User: The target is a FlgN family flagellar biosynthesis protein from Tatumella.

Target sequence: MSKADLVRTLCTELLADRQHLHAINAILSAQRQAILTYAQSELDELNQQLMQHYRQLHQHARQRIAGLQLLGLPAAPQGMTQLLAELPEGARQPLQSAWQEMTERLQHCQQANSHNQQLIEMQYDILQNSLPATGEGLSWLYQPGPHA

Starting minibinder: PSLPRKRRILKYIMLMVKLYELYQQLIEAIGNGASDEVIEELEKRIIITAIKMAVVKAEDQGGEKQKRKVIIEALRKYGSLLSDEEVEEIVNI

Advisor: The structures are modelled, so every effect on binding is a prediction, not a measurement.

User: What does changing binder isoleucine 13 to leucine do?

Advisor: The mutant comes out ahead in the prediction and becomes the parent sequence. In the binder's first helix, Ile13 rests against only the target's Tyr124, whereas Leu13 also reaches Ile120 and Gln123. The two side chains are the same size, so the gain probably comes from leucine's shape, which branches farther from the backbone.

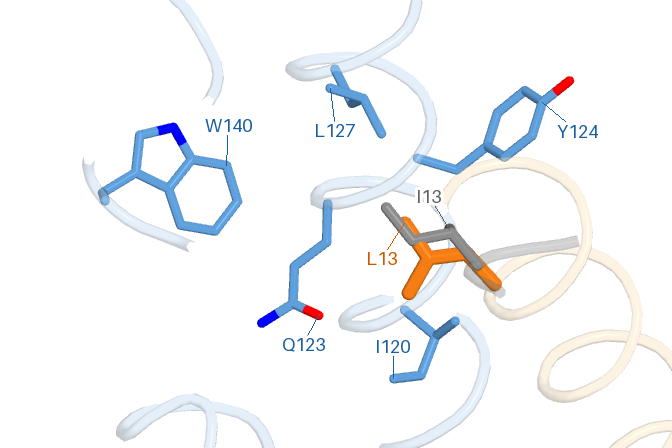
Isoleucine 13 to leucine, with the old side chain gray, the new one orange, and target Ile120, Gln123, Tyr124, Leu127 and Trp140 blue. In every panel, a dashed line is a polar contact in that particular model; the text counts only contacts that most of the models share.

User: What about glutamine 24 to asparagine with alanine 50 to methionine?

Advisor: The modelled interface improves, and both substitutions are carried forward. Asn24 keeps the hydrogen bond to target Asn113 and adds one to Ser114. In the second helix, Met50 lies against target Asn47 and Gln48, where alanine has no lasting contact. Either the polar fit or the added packing could be responsible.

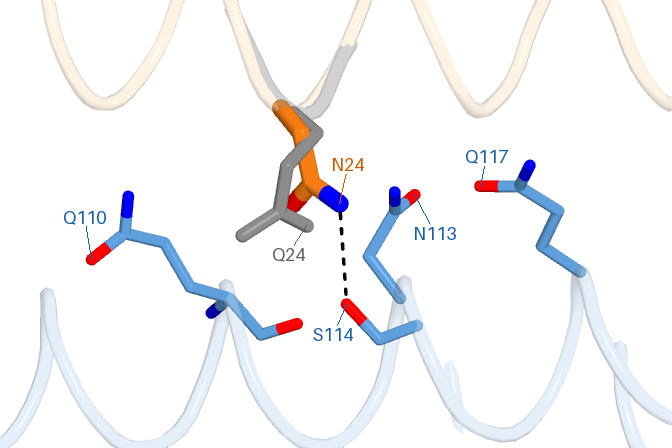
Glutamine 24 to asparagine, with target Gln110, Asn113, Ser114 and Gln117.

User: And isoleucine 27 to tryptophan?

Advisor: It is predicted to be very damaging and is dropped. Trp27 still meets target Tyr54, Cys109 and Gln110, but trades Leu106 for the target's Ile24. Binder Val17, Asn24 and Leu26 each lose some packing, suggesting that the ring is too bulky for the helix to sit as before.

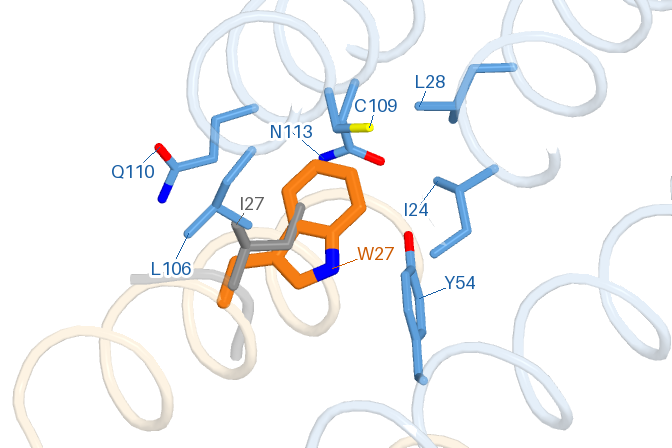
Isoleucine 27 to tryptophan, among target Ile24, Tyr54, Leu106, Cys109 and Gln110.

User: How does isoleucine 9 to phenylalanine fare with aspartate 36 to asparagine?

Advisor: The pair comes out behind the parent sequence in the prediction. Phe9 keeps target Leu127 and adds Tyr38 and Gln40. In the second helix, neutral Asn36 gives up aspartate's salt bridge to target Arg62 and hydrogen bond to His58. The added aromatic contact evidently does not ensure a gain, though neither substitution can be blamed alone.

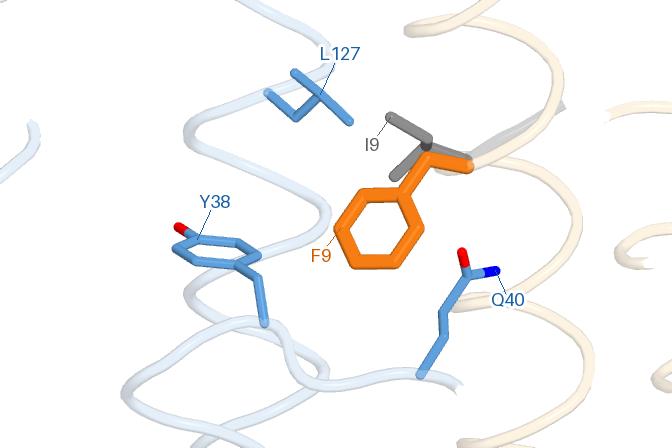
Isoleucine 9 to phenylalanine, near target Tyr38, Gln40 and Leu127.

User: What of isoleucine 9 to leucine, leucine 26 to methionine, isoleucine 39 to arginine and aspartate 60 to alanine?

Advisor: This set is computed to be unfavorable and is not kept. Leu9 still touches target Leu127, and binder position 60 stays out of contact. Met26 holds target Tyr54 but loses Met51. Arg39 gains a hydrogen bond to target His58, while binder Asp36 loses its own and binder Glu40 loses its salt bridge to target Arg62. The new positive charge may disturb that polar network.

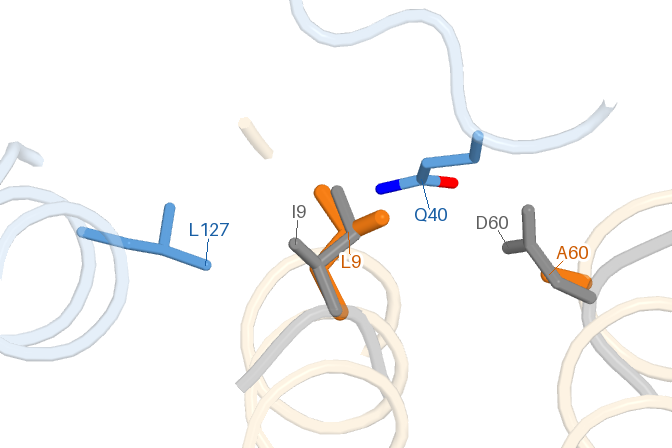
Isoleucine 9 to leucine and aspartate 60 to alanine, with target Gln40 and Leu127.

User: What happens with alanine 34 to glutamine?

Advisor: It is predicted to be harmless, and the parent sequence stands. Ala34 sits in a binder loop and only grazes target Ile65, and glutamine finds no lasting partner there.

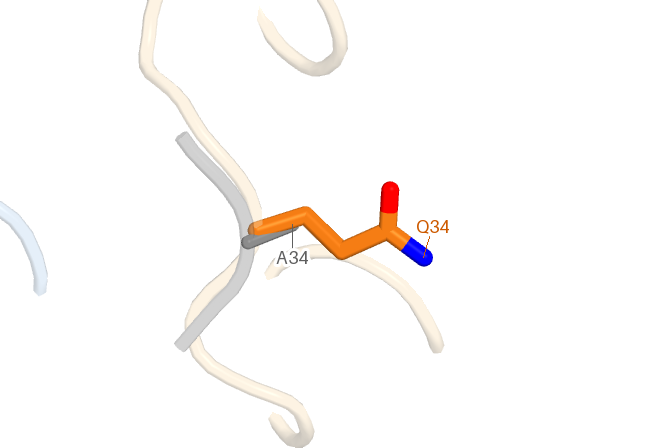
Alanine 34 to glutamine, with no target residue near enough to draw.

User: And lysine 6 to arginine?

Advisor: The mutant comes out level in the prediction, so lysine stays. Lys6 hydrogen-bonds to target Ser130 and the backbone of Leu127. Arg6 bonds to the backbone of target Leu127, Gln128 and Ser130 and touches Pro132. Either long, positive side chain seems to suit this end of the target helix.

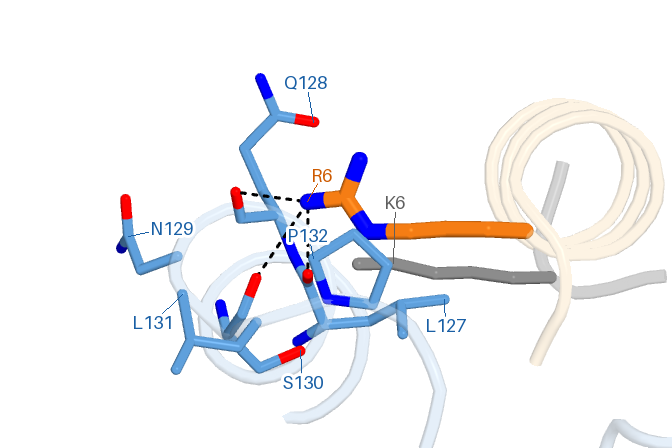
Lysine 6 to arginine, beside target Leu127 through Pro132.

User: What about proline 4 to glutamate, methionine 16 to glutamine, valine 55 to isoleucine and arginine 76 to glutamate?

Advisor: Together they are predicted to be advantageous, and all four enter the parent sequence. Gln16 preserves methionine's packing against target Leu43 and Ile120, and its amide adds a hydrogen bond to Asn47. That is a plausible source of the gain. Binder positions 4, 55 and 76 have no persistent target contact, but could contribute through the fold or overall charge.

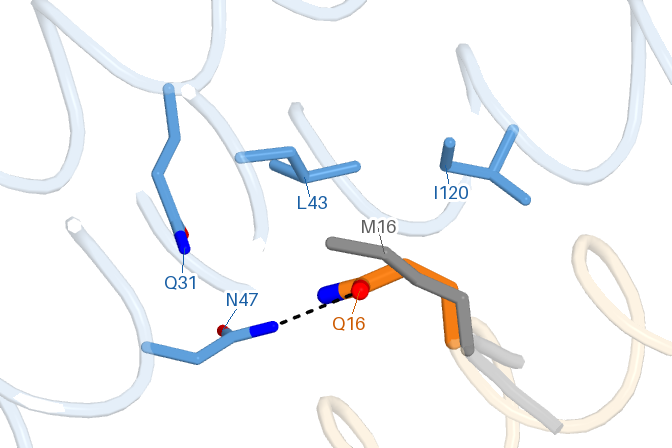
Methionine 16 to glutamine, with target Gln31, Leu43, Asn47 and Ile120.

User: How about lysine 6 to glycine, isoleucine 9 to leucine, leucine 10 to serine and leucine 19 to phenylalanine?

Advisor: They are predicted to be tolerated, but are not adopted. Gly6 loses lysine's hydrogen bonds, and Ser10 gives up target Leu127 while bonding to Gln128. Meanwhile Leu9 adds target Tyr38, and Phe19 extends from target Asn47 to Leu50 and Met51. New hydrophobic packing may offset the losses near the binder's N-terminus.

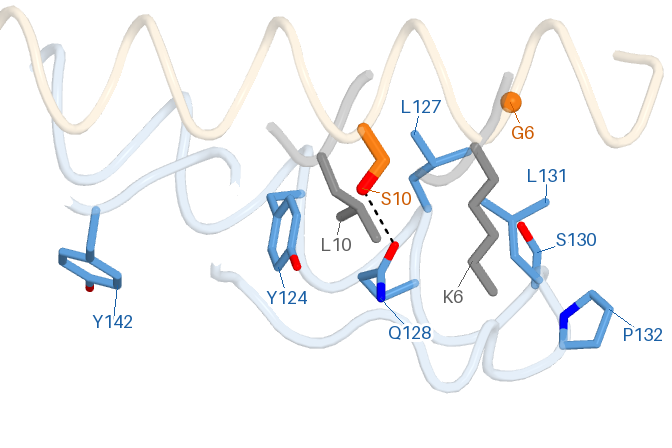
Leucine 10 to serine and lysine 6 to glycine, near target Tyr124, Leu127, Gln128 and Ser130.

User: What follows from leucine 13 to valine, tyrosine 23 to leucine, isoleucine 30 to arginine and glutamate 40 to tyrosine?

Advisor: The modelled interface deteriorates, so the parent sequence stays. Val13 no longer reaches target Ile120 or Gln123, and Leu23 lacks tyrosine's hydrogen bond to target Asn47. Arg30 bonds to target His58 but leaves Leu57, while Tyr40 forfeits the salt bridge to target Arg62. Any of these losses could contribute.

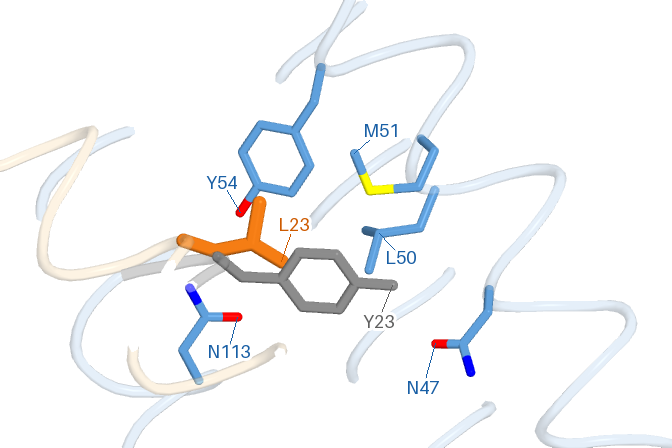
Tyrosine 23 to leucine, with target Asn47, Leu50, Met51, Tyr54 and Asn113.

User: And lysine 6 to leucine with valine 17 to serine?

Advisor: The pair is computed to be neutral and is not carried forward. Leu6 loses lysine's hydrogen bonds but lies against target Tyr38 and Leu127. Ser17 exchanges valine's contacts with target Ile120 and Glu121 for hydrogen bonding to Asn113. Binder Glu21 also no longer sits near the like-charged target Glu121, which may help balance the losses.

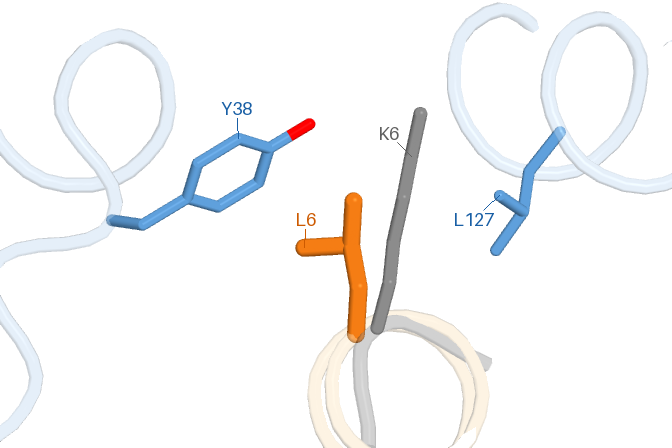
Lysine 6 to leucine, with the old binder overlaid on the new pose beside target Tyr38 and Leu127.

User: What does tyrosine 12 to tryptophan do?

Advisor: The prediction is essentially unchanged, and tyrosine remains. Both rings rest on target Gln40. Tryptophan loses the hydrogen bond to target Asp44 and picks up Leu43, apparently an even trade of polar for hydrophobic contact.

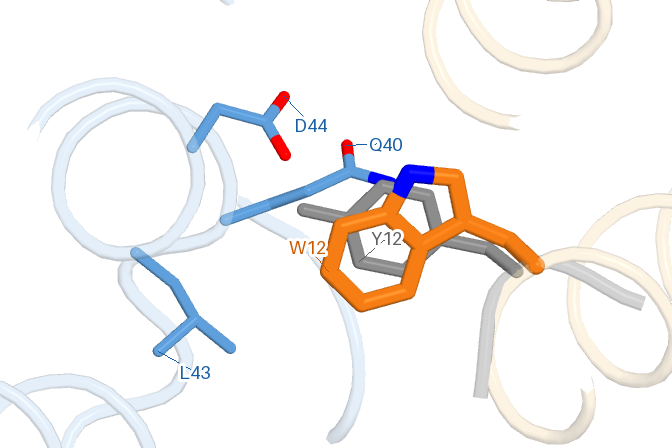
Tyrosine 12 to tryptophan, beside target Gln40, Leu43 and Asp44.

User: What about lysine 6 to arginine, tyrosine 23 to isoleucine, leucine 26 to lysine and aspartate 36 to methionine?

Advisor: The combination comes out even in the prediction and is not kept. Arg6 adds a bond to the backbone of target Gln128. Ile23 loses the bond to target Asn47 but contacts Met51 and Tyr54, and Lys26 leaves target Tyr54 to bond with His58. Met36 lies against target Arg62 and Ile65 without a salt bridge, so that charge pair appears replaceable in this setting.

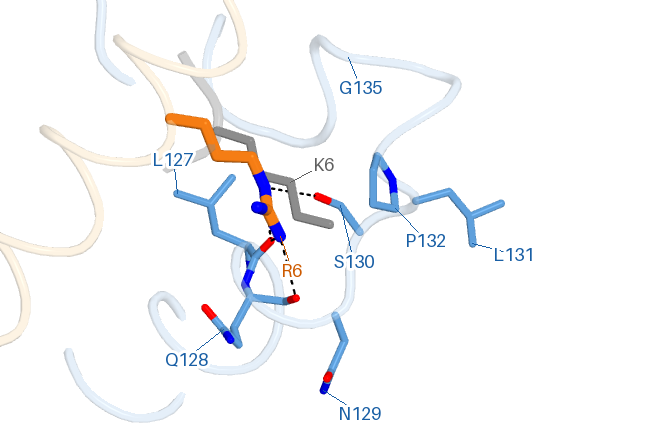
Lysine 6 to arginine, with target Leu127 through Pro132 and Gly135.

User: How do leucine 10 to lysine, tyrosine 12 to phenylalanine, tyrosine 23 to isoleucine and glycine 31 to glutamate fare?

Advisor: They come out far behind in the prediction and are discarded. Lys10 keeps target Tyr124 and Leu127 and bonds to Gln128. Phe12 and Ile23 lose their hydrogen bonds to target Asp44 and Asn47, respectively, though each loss is tolerated in earlier mutants. Glu31 may be costly because it brings bulk and charge near target Pro77 and Leu106. Like glycine, however, it only brushes them, so the contacts do not explain so large a drop.

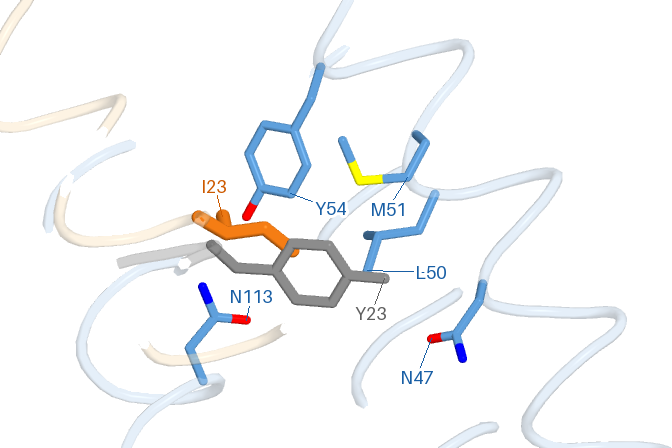
Tyrosine 23 to isoleucine, among target Asn47, Leu50, Met51, Tyr54 and Asn113.

User: And arginine 5 to asparagine with tyrosine 12 to isoleucine?

Advisor: This mutant is predicted to be tolerated, without replacing the parent sequence. Binder position 5 has no regular partner either way. Ile12 keeps target Gln40 without bonding to Asp44, which suggests that neither the ring nor its hydroxyl is essential here.

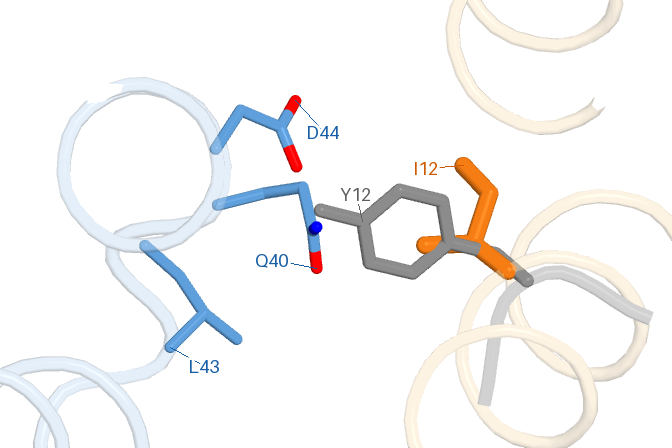
Tyrosine 12 to isoleucine, near target Gln40, Leu43 and Asp44.

User: What of arginine 5 to lysine, lysine 6 to arginine, leucine 13 to alanine and tyrosine 20 to lysine?

Advisor: The set is predicted to be harmful and is dropped. Lys5 stays out of contact, and Arg6 touches target Leu131 without lysine's hydrogen bonds. Ala13 retains only target Tyr124. Lys20 still bonds to target Gln31 but loses much of the ring's packing, including Ile35 and Asn116. Thinner packing at binder positions 13 and 20 is a likely cause.

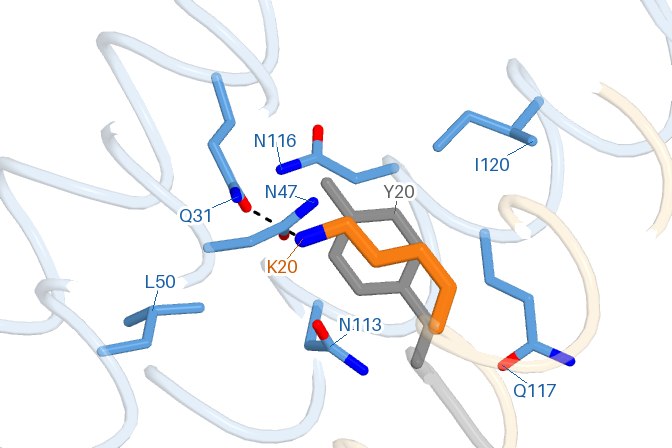
Tyrosine 20 to lysine, with target Gln31, Asn113, Asn116, Gln117 and Ile120.

User: And leucine 13 to valine with methionine 50 to lysine?

Advisor: The modelled interface deteriorates sharply, and neither is kept. Val13 again loses target Ile120 and Gln123, while Lys50 only skims target Asn47 and Gln48, where methionine packs. Binder Gln16 also loses its bond to target Asn47. Both binder helices seem to give up useful packing, though their shares cannot be separated.

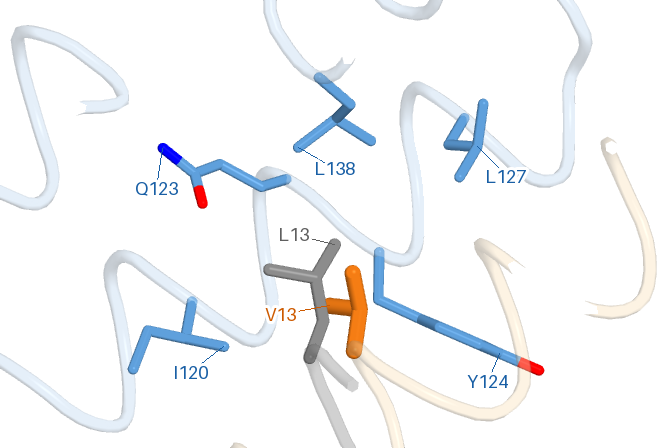
Leucine 13 to valine, beside target Ile120, Gln123, Tyr124 and Leu127.

User: What about leucine 10 to lysine with tyrosine 20 to arginine?

Advisor: The pair is predicted to be harmless, leaving the parent sequence in place. Lys10 preserves leucine's contacts and adds a bond to target Gln128. Arg20 leaves target Gln31 and Ile35 but bonds to Asn47 and lies along Asn113, Asn116, Gln117 and Ile120. Its flat guanidinium group may stand in for the ring.

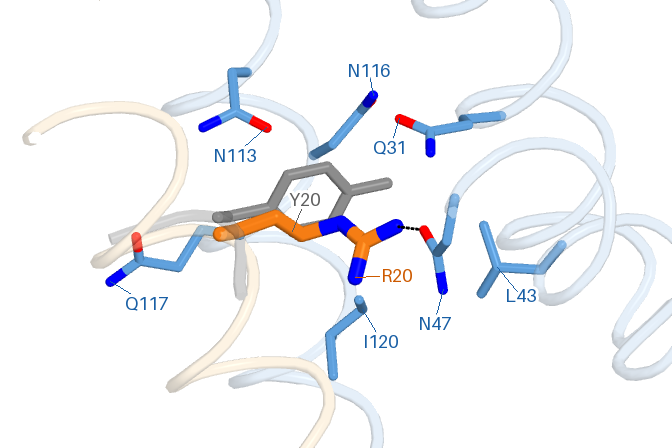
Tyrosine 20 to arginine, with target Gln31, Asn47, Asn113, Asn116, Gln117 and Ile120.

User: Which design is best overall, and what does this target want?

Advisor: The eighth mutant is best, far ahead of the start in the prediction. It carries Glu4, Leu13, Gln16, Asn24, Met50, Ile55 and Glu76.

Final sequence: PSLERKRRILKYLMLQVKLYELYNQLIEAIGNGASDEVIEELEKRIIITMIKMAIVKAEDQGGEKQKRKVIIEALEKYGSLLSDEEVEEIVNI

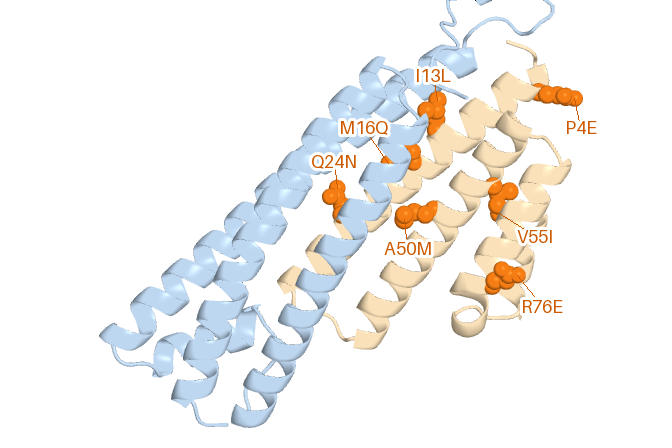
The final complex, with the target pale blue, the binder pale orange and side chains that differ from the start as orange spheres.

The predictions favor a first helix that combines close hydrophobic fit with hydrogen bonds. The clearest preferences are leucine at binder position 13, against target Ile120, Gln123 and Tyr124, and isoleucine over tryptophan at 27, against target Tyr54 and Leu106. With support only from combined substitutions, they also favor amides at 16 and 24, facing target Asn47, Asn113 and Ser114, a broad side chain such as tyrosine or arginine at 20, and methionine at 50. Binder Asp36 and Glu40 complement target Arg62, although methionine can serve at 36 in one combination. Binder positions 6, 12 and 34 appear permissive.

The predictions argue against a bulky ring at 27 and, less certainly, against shortening Leu13, placing lysine at 50 or placing glutamate at 31.